# Reading a minibinder interface on an archaeal MGMT family protein

The target is an MGMT family protein, or possibly one domain of it, from a Candidatus Pacearchaeota archaeon.

Target sequence: MELKQKIYSKLKQVPKGKVITYKELAKSVDSKAYRFVGQCMAQNTNLENIPCYKVVKSDGQIGEYSGREGVKGKIKLLERDGVKIIDGKVDLEKFGWSFR

Starting binder, 77 residues: SRKLRKKIIKIIIKKLQKMIKIFDKELDILNERLEELKKKDPNSKEYKEVEKEYDKLMKEYNDVWNMRDKYTEMYNQ

Predicted complex (target, then binder):
């Protein structure tokens, strides 16, 4: 399986109501290429089935979104899932996901 | 024999893992440098040049990572 497709596959496994950082998603595929993960999110042409809105920065900042309405749309999708966002940040202690 | 095939595949996986460890060190260096340059000016010439280095490394990295994944799948079959 190609690395990009493995990244998308792992992202689909992040539960509703959780987020994952770029670094944690890279770690989940045994990689340190978290910038490449960001490139994969920007290149995502299947926004309905590959939930790139769940990917946030390591400090909890929301970051960019290539979907409808950009960052505002990303926030709406996260809030729909029950994720609390305060001043553009997500509490990673409460909402962060990591694979084990 | 199946035993010999798995032994050979495991050797290949170990070699590929060594290559990935070397790439991981280079990625750590580039990641850190890109984070520093982005804080200064993400439109700077130096930032753009290091981005090109990262993208070039990623082409080789992808090939090796994909090859290890393929042999890992073969080993588990």
């Amino acid at each position: 399986m190609e690395l990009k497709q493995k990244i998308y596959s792992k992202l689909k496994q992040v539960p509703k109501g959780k987020v994952i950082t770029y670094k944690e998603l890279a770690k989940s595929v045994d990689s340190k290429a978290y910038r490449f993960v960001g490139q994969c999110m920007a290149q995502n042409t299947n926004l309905e089935n590959i939930p790139c809105y769940k990917v946030v920065k390591s400090d909890g900042q929301i970051g960019e979104y290539s979907g409808r309405e950009g960052v505002k749309g990303k926030i709406k999708l996260l809030e729909r899932d029950g994720v609390k966002i305060i001043d553009g940040k997500v509490d990673l202690e409460k909402f962060g996901w990591s694979f084990r | 024999s199946r035993k010999l095939r798995k032994k050979i595949i495991k050797i290949i996986i170990k070699k590929l893992q060594k290559m990935i460890k070397i790439f991981d060190k280079e990625l750590d260096i580039l990641n850190e440098r890109l984070e520093e340059l982005k804080k200064k000016d993400p439109n700077s010439k130096e930032y753009k040049e290091v981005e090109k280095e990262y993208d070039k490394l990623m082409k080789e990295y992808n090939d090796v990572w994909n090859m290890r994944d393929k042999y890992t799948e073969m080993y588990n079959q």

The site combines helical target residues (L3, K6, V29, Y34, R35, F36 and Q39) with loop residues, including M1, E2 and the stretch from D30 to A33. The binder faces it with two helices. Each substitution is made in the working design, the best so far, and judged against it. All structures and outcomes here come from a prediction model, and real binding may differ.

## Design 1: D24→Y

Q: What happens when binder D24, in the first helix, becomes tyrosine?

A: Predicted binding is sharply reduced. The aspartate rests against target K32, whereas the tyrosine variant cannot be placed reliably on the target. A small acid probably suits the neighbourhood of this lysine better than a bulky, neutral ring.

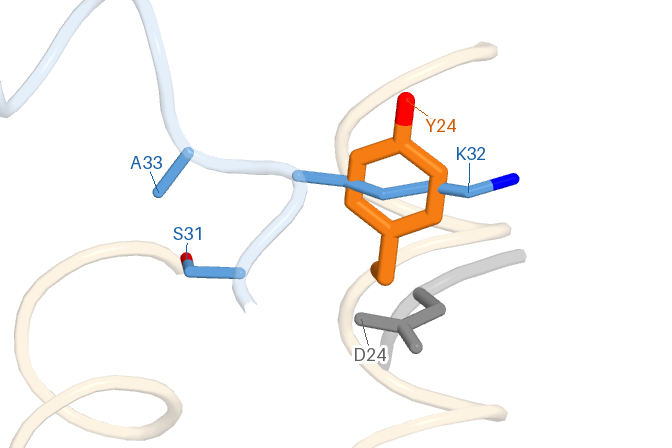
D24→Y is overlaid on the earlier pose near target S31, K32 and A33, with the old side chain gray, the new one orange and target residues blue. The close-ups each come from a single predicted structure, whose polar contacts are dashed; the text goes by what most predictions agree on, which may be fewer bonds.

## Design 2: Y54→W

Q: How does tryptophan fare in place of Y54, in the binder's second helix?

A: It underperforms badly in silico. Tyrosine lies against target R35 and hydrogen-bonds to the backbone of F36. With tryptophan, the binding arrangement becomes uncertain. Its larger ring system lacks the hydroxyl, so it may be unable to fill both roles.

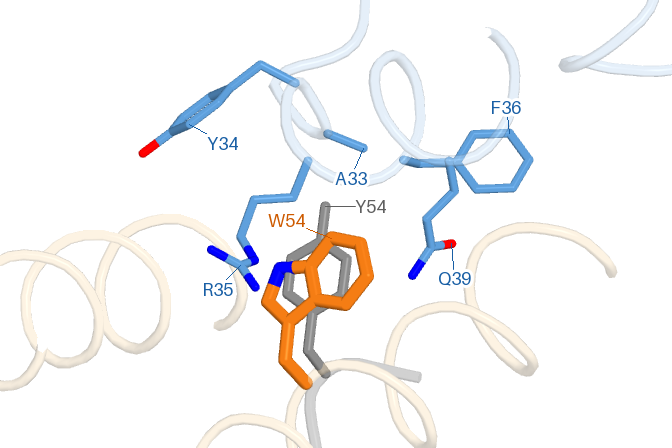
Y54→W is shown with target A33, Y34, R35, F36 and Q39.

## Design 3: Y54→R

Q: And with arginine at the same position?

A: Predicted binding falls steeply, and again no dependable complex emerges. Arginine can donate hydrogen bonds, but it would bring a positive charge close to target R35. Both replacements suggest that this spot favors tyrosine's particular combination of ring and hydroxyl.

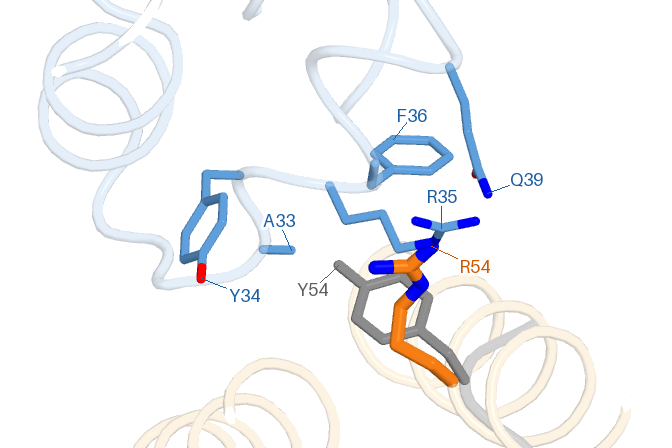
Y54→R is overlaid on the earlier pose beside target A33, Y34, R35, F36 and Q39.

## Design 4: E73→D

Q: What follows from shortening E73, late in the second helix, to aspartate?

A: The variant does far worse in silico. Neither residue keeps a consistent contact with the target, so the interface does not explain the loss. Aspartate's weaker preference for helices is one possible cause.

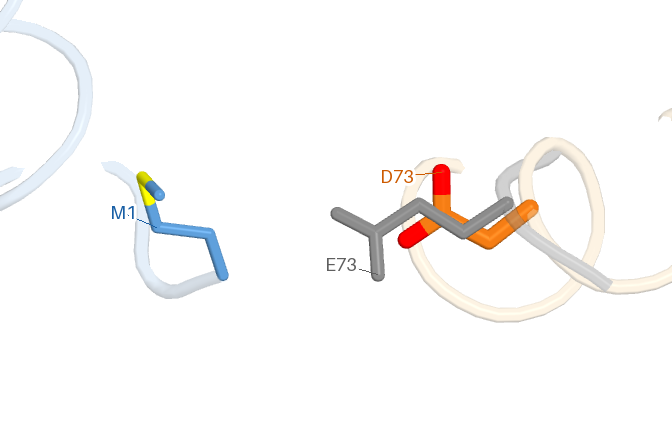
E73→D is shown with target M1.

## Design 5: D55→G

Q: What does glycine do in place of D55, in the second helix?

A: It greatly reduces predicted binding. The aspartate hydrogen-bonds to target Q39, while glycine makes no lasting contact. Glycine also tends to loosen helices, so the lost bond and added flexibility may both contribute.

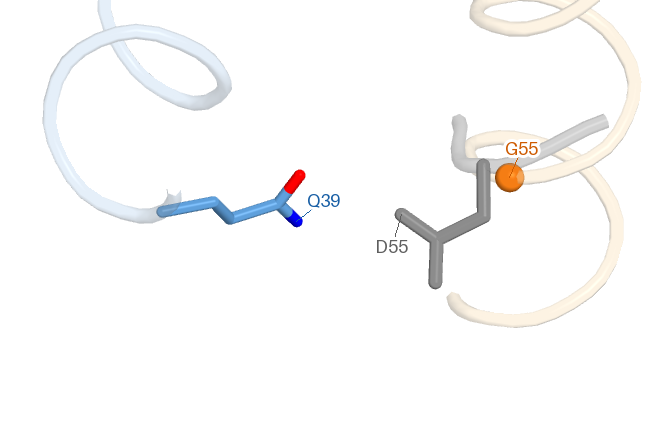
D55→G is shown with target Q39.

## Design 6: E35→D

Q: How does the binder respond when E35, in the first helix, becomes aspartate?

A: Predicted binding is essentially unchanged, and the working design keeps E35. Glutamate hydrogen-bonds to target Y34, which the shorter aspartate only grazes. That bond appears dispensable, at least while an acid remains here.

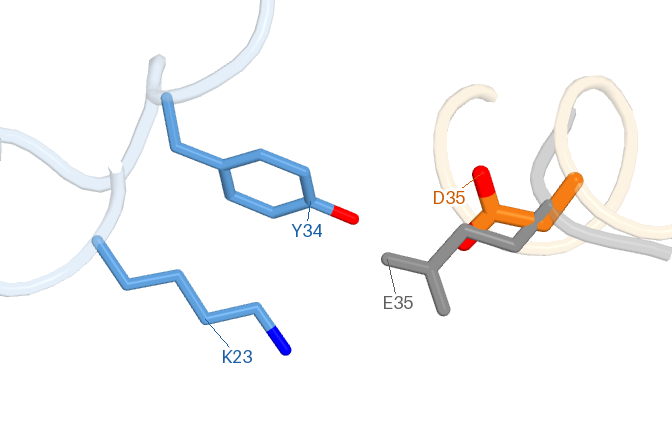
E35→D is shown with target K23 and Y34.

## Design 7: E35→A

Q: What about alanine at binder position 35?

A: This design underperforms by a wide margin in silico. Alanine cannot bond to target Y34 as glutamate does, and the model no longer settles on a placement. Since aspartate is tolerated without that bond, the missing charge or polarity is the likelier cause.

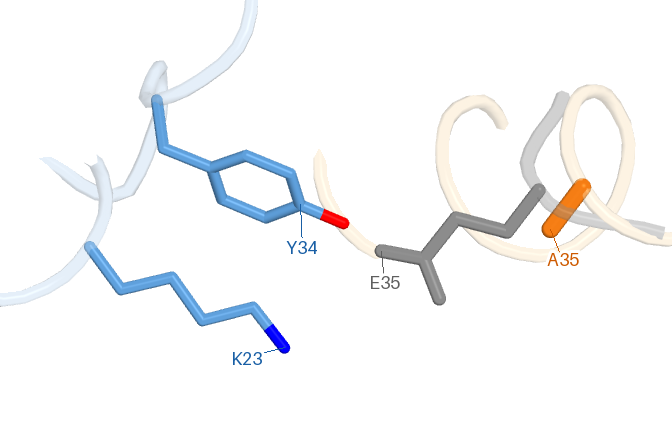
E35→A is overlaid on the earlier pose near target K23 and Y34.

## Design 8: N62→A

Q: What is the effect of trimming N62, in the second helix, to alanine?

A: Predicted binding is much reduced. Asparagine only brushes target L3 and F36, and alanine loses even that. Such light contacts hardly account for so large a drop, although the asparagine may help fill the space between the proteins.

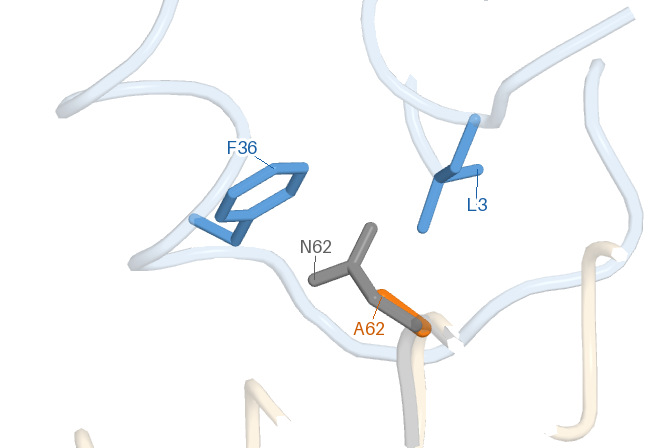
N62→A is shown with target L3 and F36.

## Design 9: E35→V

Q: Back at binder position 35, how does valine compare with glutamate?

A: It is far worse in silico. Valine has no polar group to offer target Y34, and the complex is poorly defined. With aspartate tolerated and both nonpolar residues costly, this position seems to favor an acid.

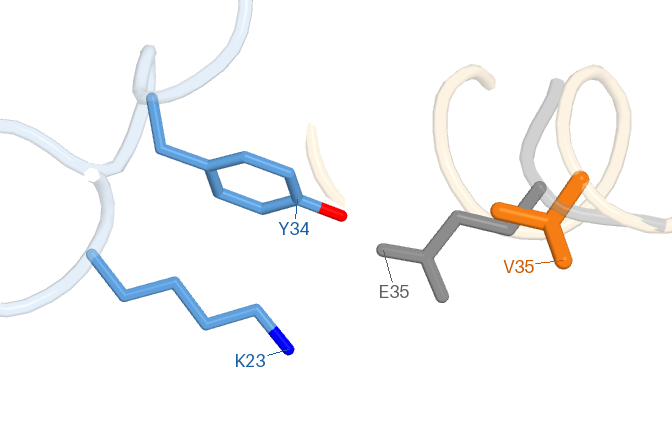
E35→V is overlaid on the earlier pose near target K23 and Y34.

## Design 10: N31→Q

Q: What happens when N31, in the first helix, is lengthened to glutamine?

A: Predicted binding is improved, and this becomes the working design. Asparagine hydrogen-bonds to the backbone of target K32 and leans on Y34. Glutamine keeps those contacts, adds hydrogen bonds to the backbone of Y34 and R35, and also nestles against A33 and R35. Binder D24 gains a bond to the K32 backbone too. The extra methylene group apparently lets the amide reach farther along the target's main chain.

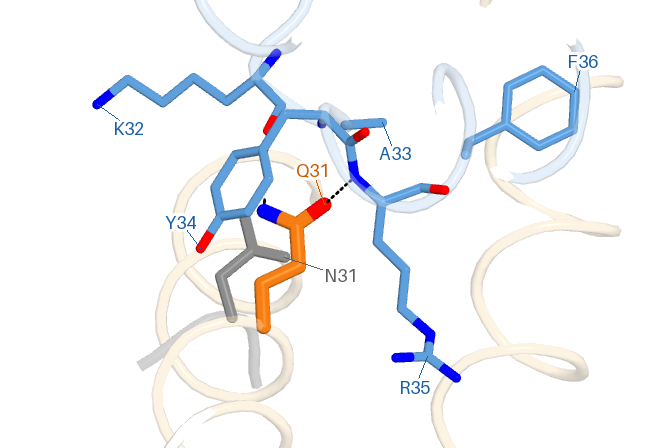
N31→Q is shown with target K32, A33, Y34, R35 and F36.

## Design 11: D24→Y

Q: With Q31 in place, how does tyrosine fare at binder position 24?

A: Once more, predicted binding drops sharply. Here D24 both touches target K32 and bonds to its backbone, while the tyrosine variant has no trustworthy placement. Seeing the loss in both backgrounds strengthens the case for a small acid.

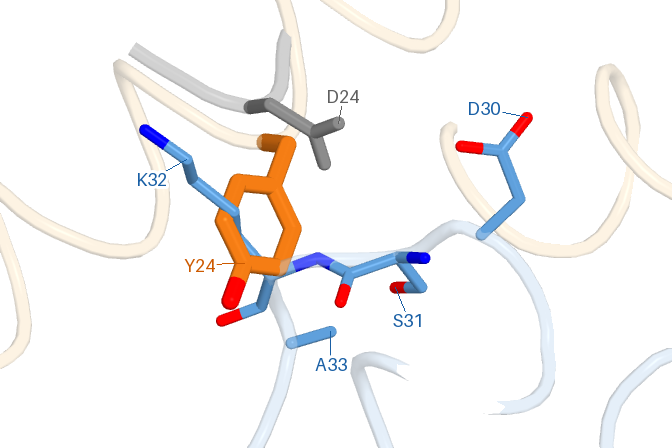
D24→Y is overlaid on the earlier pose near target D30, S31, K32 and A33.

## Design 12: Y61→Q

Q: What comes of exchanging Y61, in the second helix, for glutamine?

A: The variant underperforms heavily in silico. Tyrosine sits against target L3 and S31 and hydrogen-bonds to S31. With glutamine, the model is unsure where the binder belongs. An amide can still form hydrogen bonds, so the ring's broad surface and reach are probably what is missed.

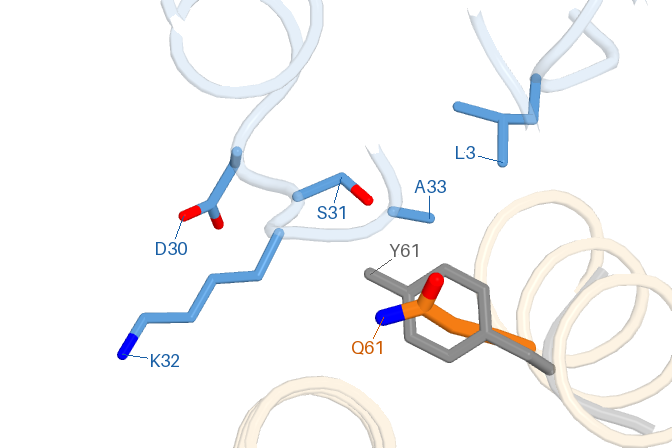
Y61→Q is overlaid on the earlier pose beside target L3, D30, S31, K32 and A33.

## Design 13: W65→V

Q: One helical turn farther on, what if binder W65 becomes valine?

A: Predicted binding is greatly reduced. Tryptophan spans target L3, K6 and V29 and hydrogen-bonds to the V29 backbone; valine yields no reliable complex. Although hydrophobic, it is probably too small to cover this patch, and its side chain has no hydrogen-bond donor.

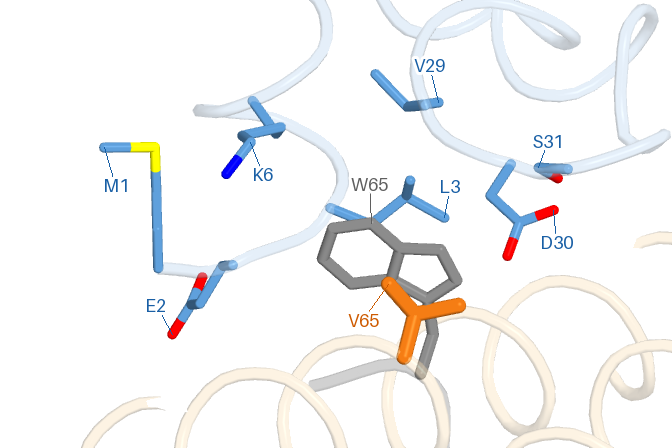
W65→V is overlaid on the earlier pose among target M1, E2, L3, K6, V29, D30 and S31.

## Design 14: D69→I

Q: How does isoleucine fare in place of D69, in the second helix?

A: It underperforms severely in silico. Aspartate forms a salt bridge with target K6 and a hydrogen bond to the M1 backbone. Isoleucine's side chain can do neither, which plausibly explains why the binder's position becomes uncertain.

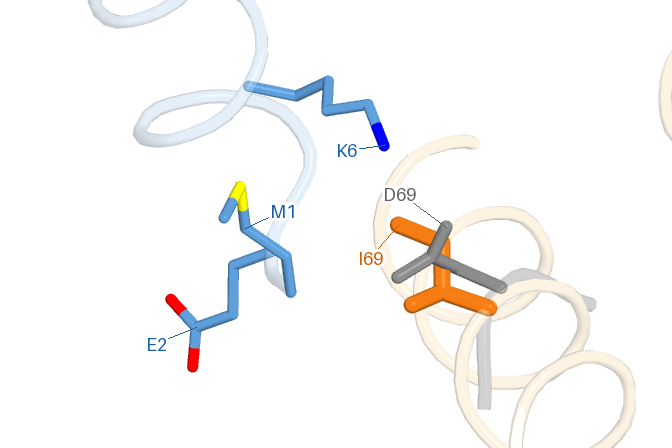
D69→I is overlaid on the earlier pose near target M1, E2 and K6.

## Design 15: Q31→M

Q: What does methionine do in place of binder Q31?

A: Predicted binding suffers a large loss. Methionine still touches target Y34 and R35, but gives up the contact with A33 and glutamine's bonds to the K32, Y34 and R35 backbone. The hydrogen bonds from binder D24 to target K32 and from binder D55 to target Q39 also disappear. Methionine is similar in length, so glutamine's advantage seems to require the amide as well as the reach.

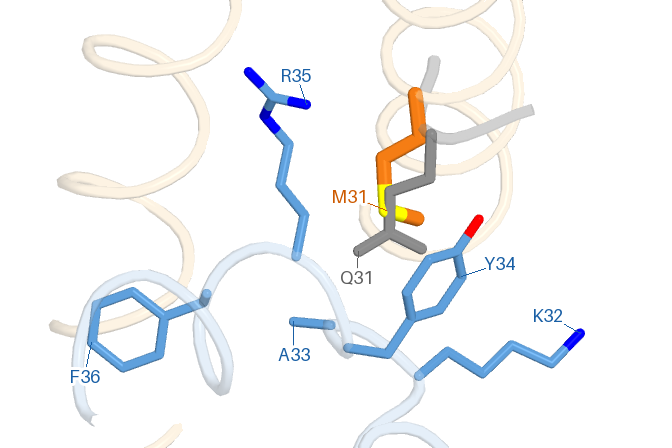
Q31→M is shown with target K32, A33, Y34, R35 and F36.

## Design 16: M58→V

Q: What happens when M58, in the second helix, becomes valine?

A: It outperforms the working design in silico and is carried forward. Methionine touches target A33 and F36, while valine touches only F36. Nearby, binder Y61 now meets A33, and binder N62 settles against L3 and F36. In exchange, Y61 no longer presses against S31, though their hydrogen bond remains, and D24 loses its bond to the K32 backbone. The compact side chain may let its neighbours sit closer to the target.

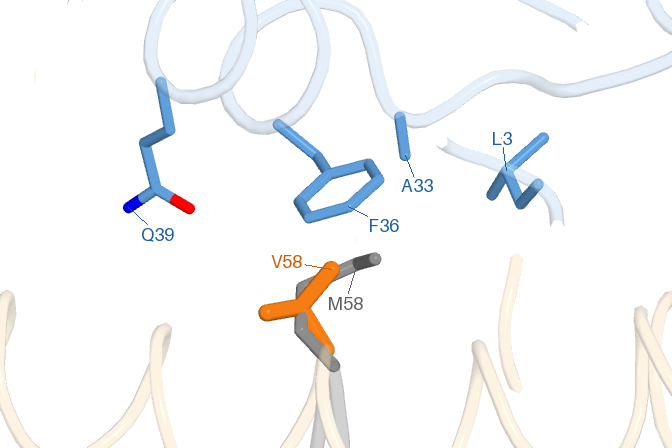
M58→V is shown with target L3, A33, F36 and Q39.

## What this target wants

The best design combines N31→Q and M58→V. It far outperforms the starting binder in silico, and its interface is predicted with confidence.

Final sequence: SRKLRKKIIKIIIKKLQKMIKIFDKELDILQERLEELKKKDPNSKEYKEVEKEYDKLVKEYNDVWNMRDKYTEMYNQ

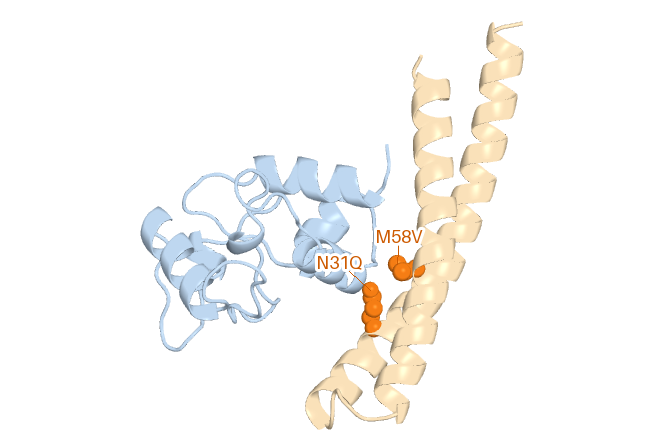
The final complex shows the target in pale blue and the binder in pale orange, with side chains that differ from the start as orange spheres.

On the binder's first helix, the predictions favor glutamine at 31, whose amide reaches the backbone of target K32, Y34 and R35. They also favor aspartate at 24, beside target K32, and either acid at 35, near target Y34.

On the second helix, they favor aromatic residues that both cover surface and form hydrogen bonds: Y54 at target R35 and F36, Y61 at L3, S31 and A33, and W65 at L3, K6 and V29. Among these, a compact valine at 58 and asparagine at 62 fit against target F36. Aspartates at 55 and 69 pair with target Q39 and K6, respectively. Binder D28, E51 and R68 add modelled salt bridges to target K32, R35 and D30, though these positions remain untested.

The predictions disfavor nonpolar replacements at binder positions 31, 35 and 69, a bulky ring at 24, and tryptophan or arginine at 54. They also argue against shrinking the side chains at 55, 61, 62 and 65, and against shortening E73, even though it makes no regular contact with the target.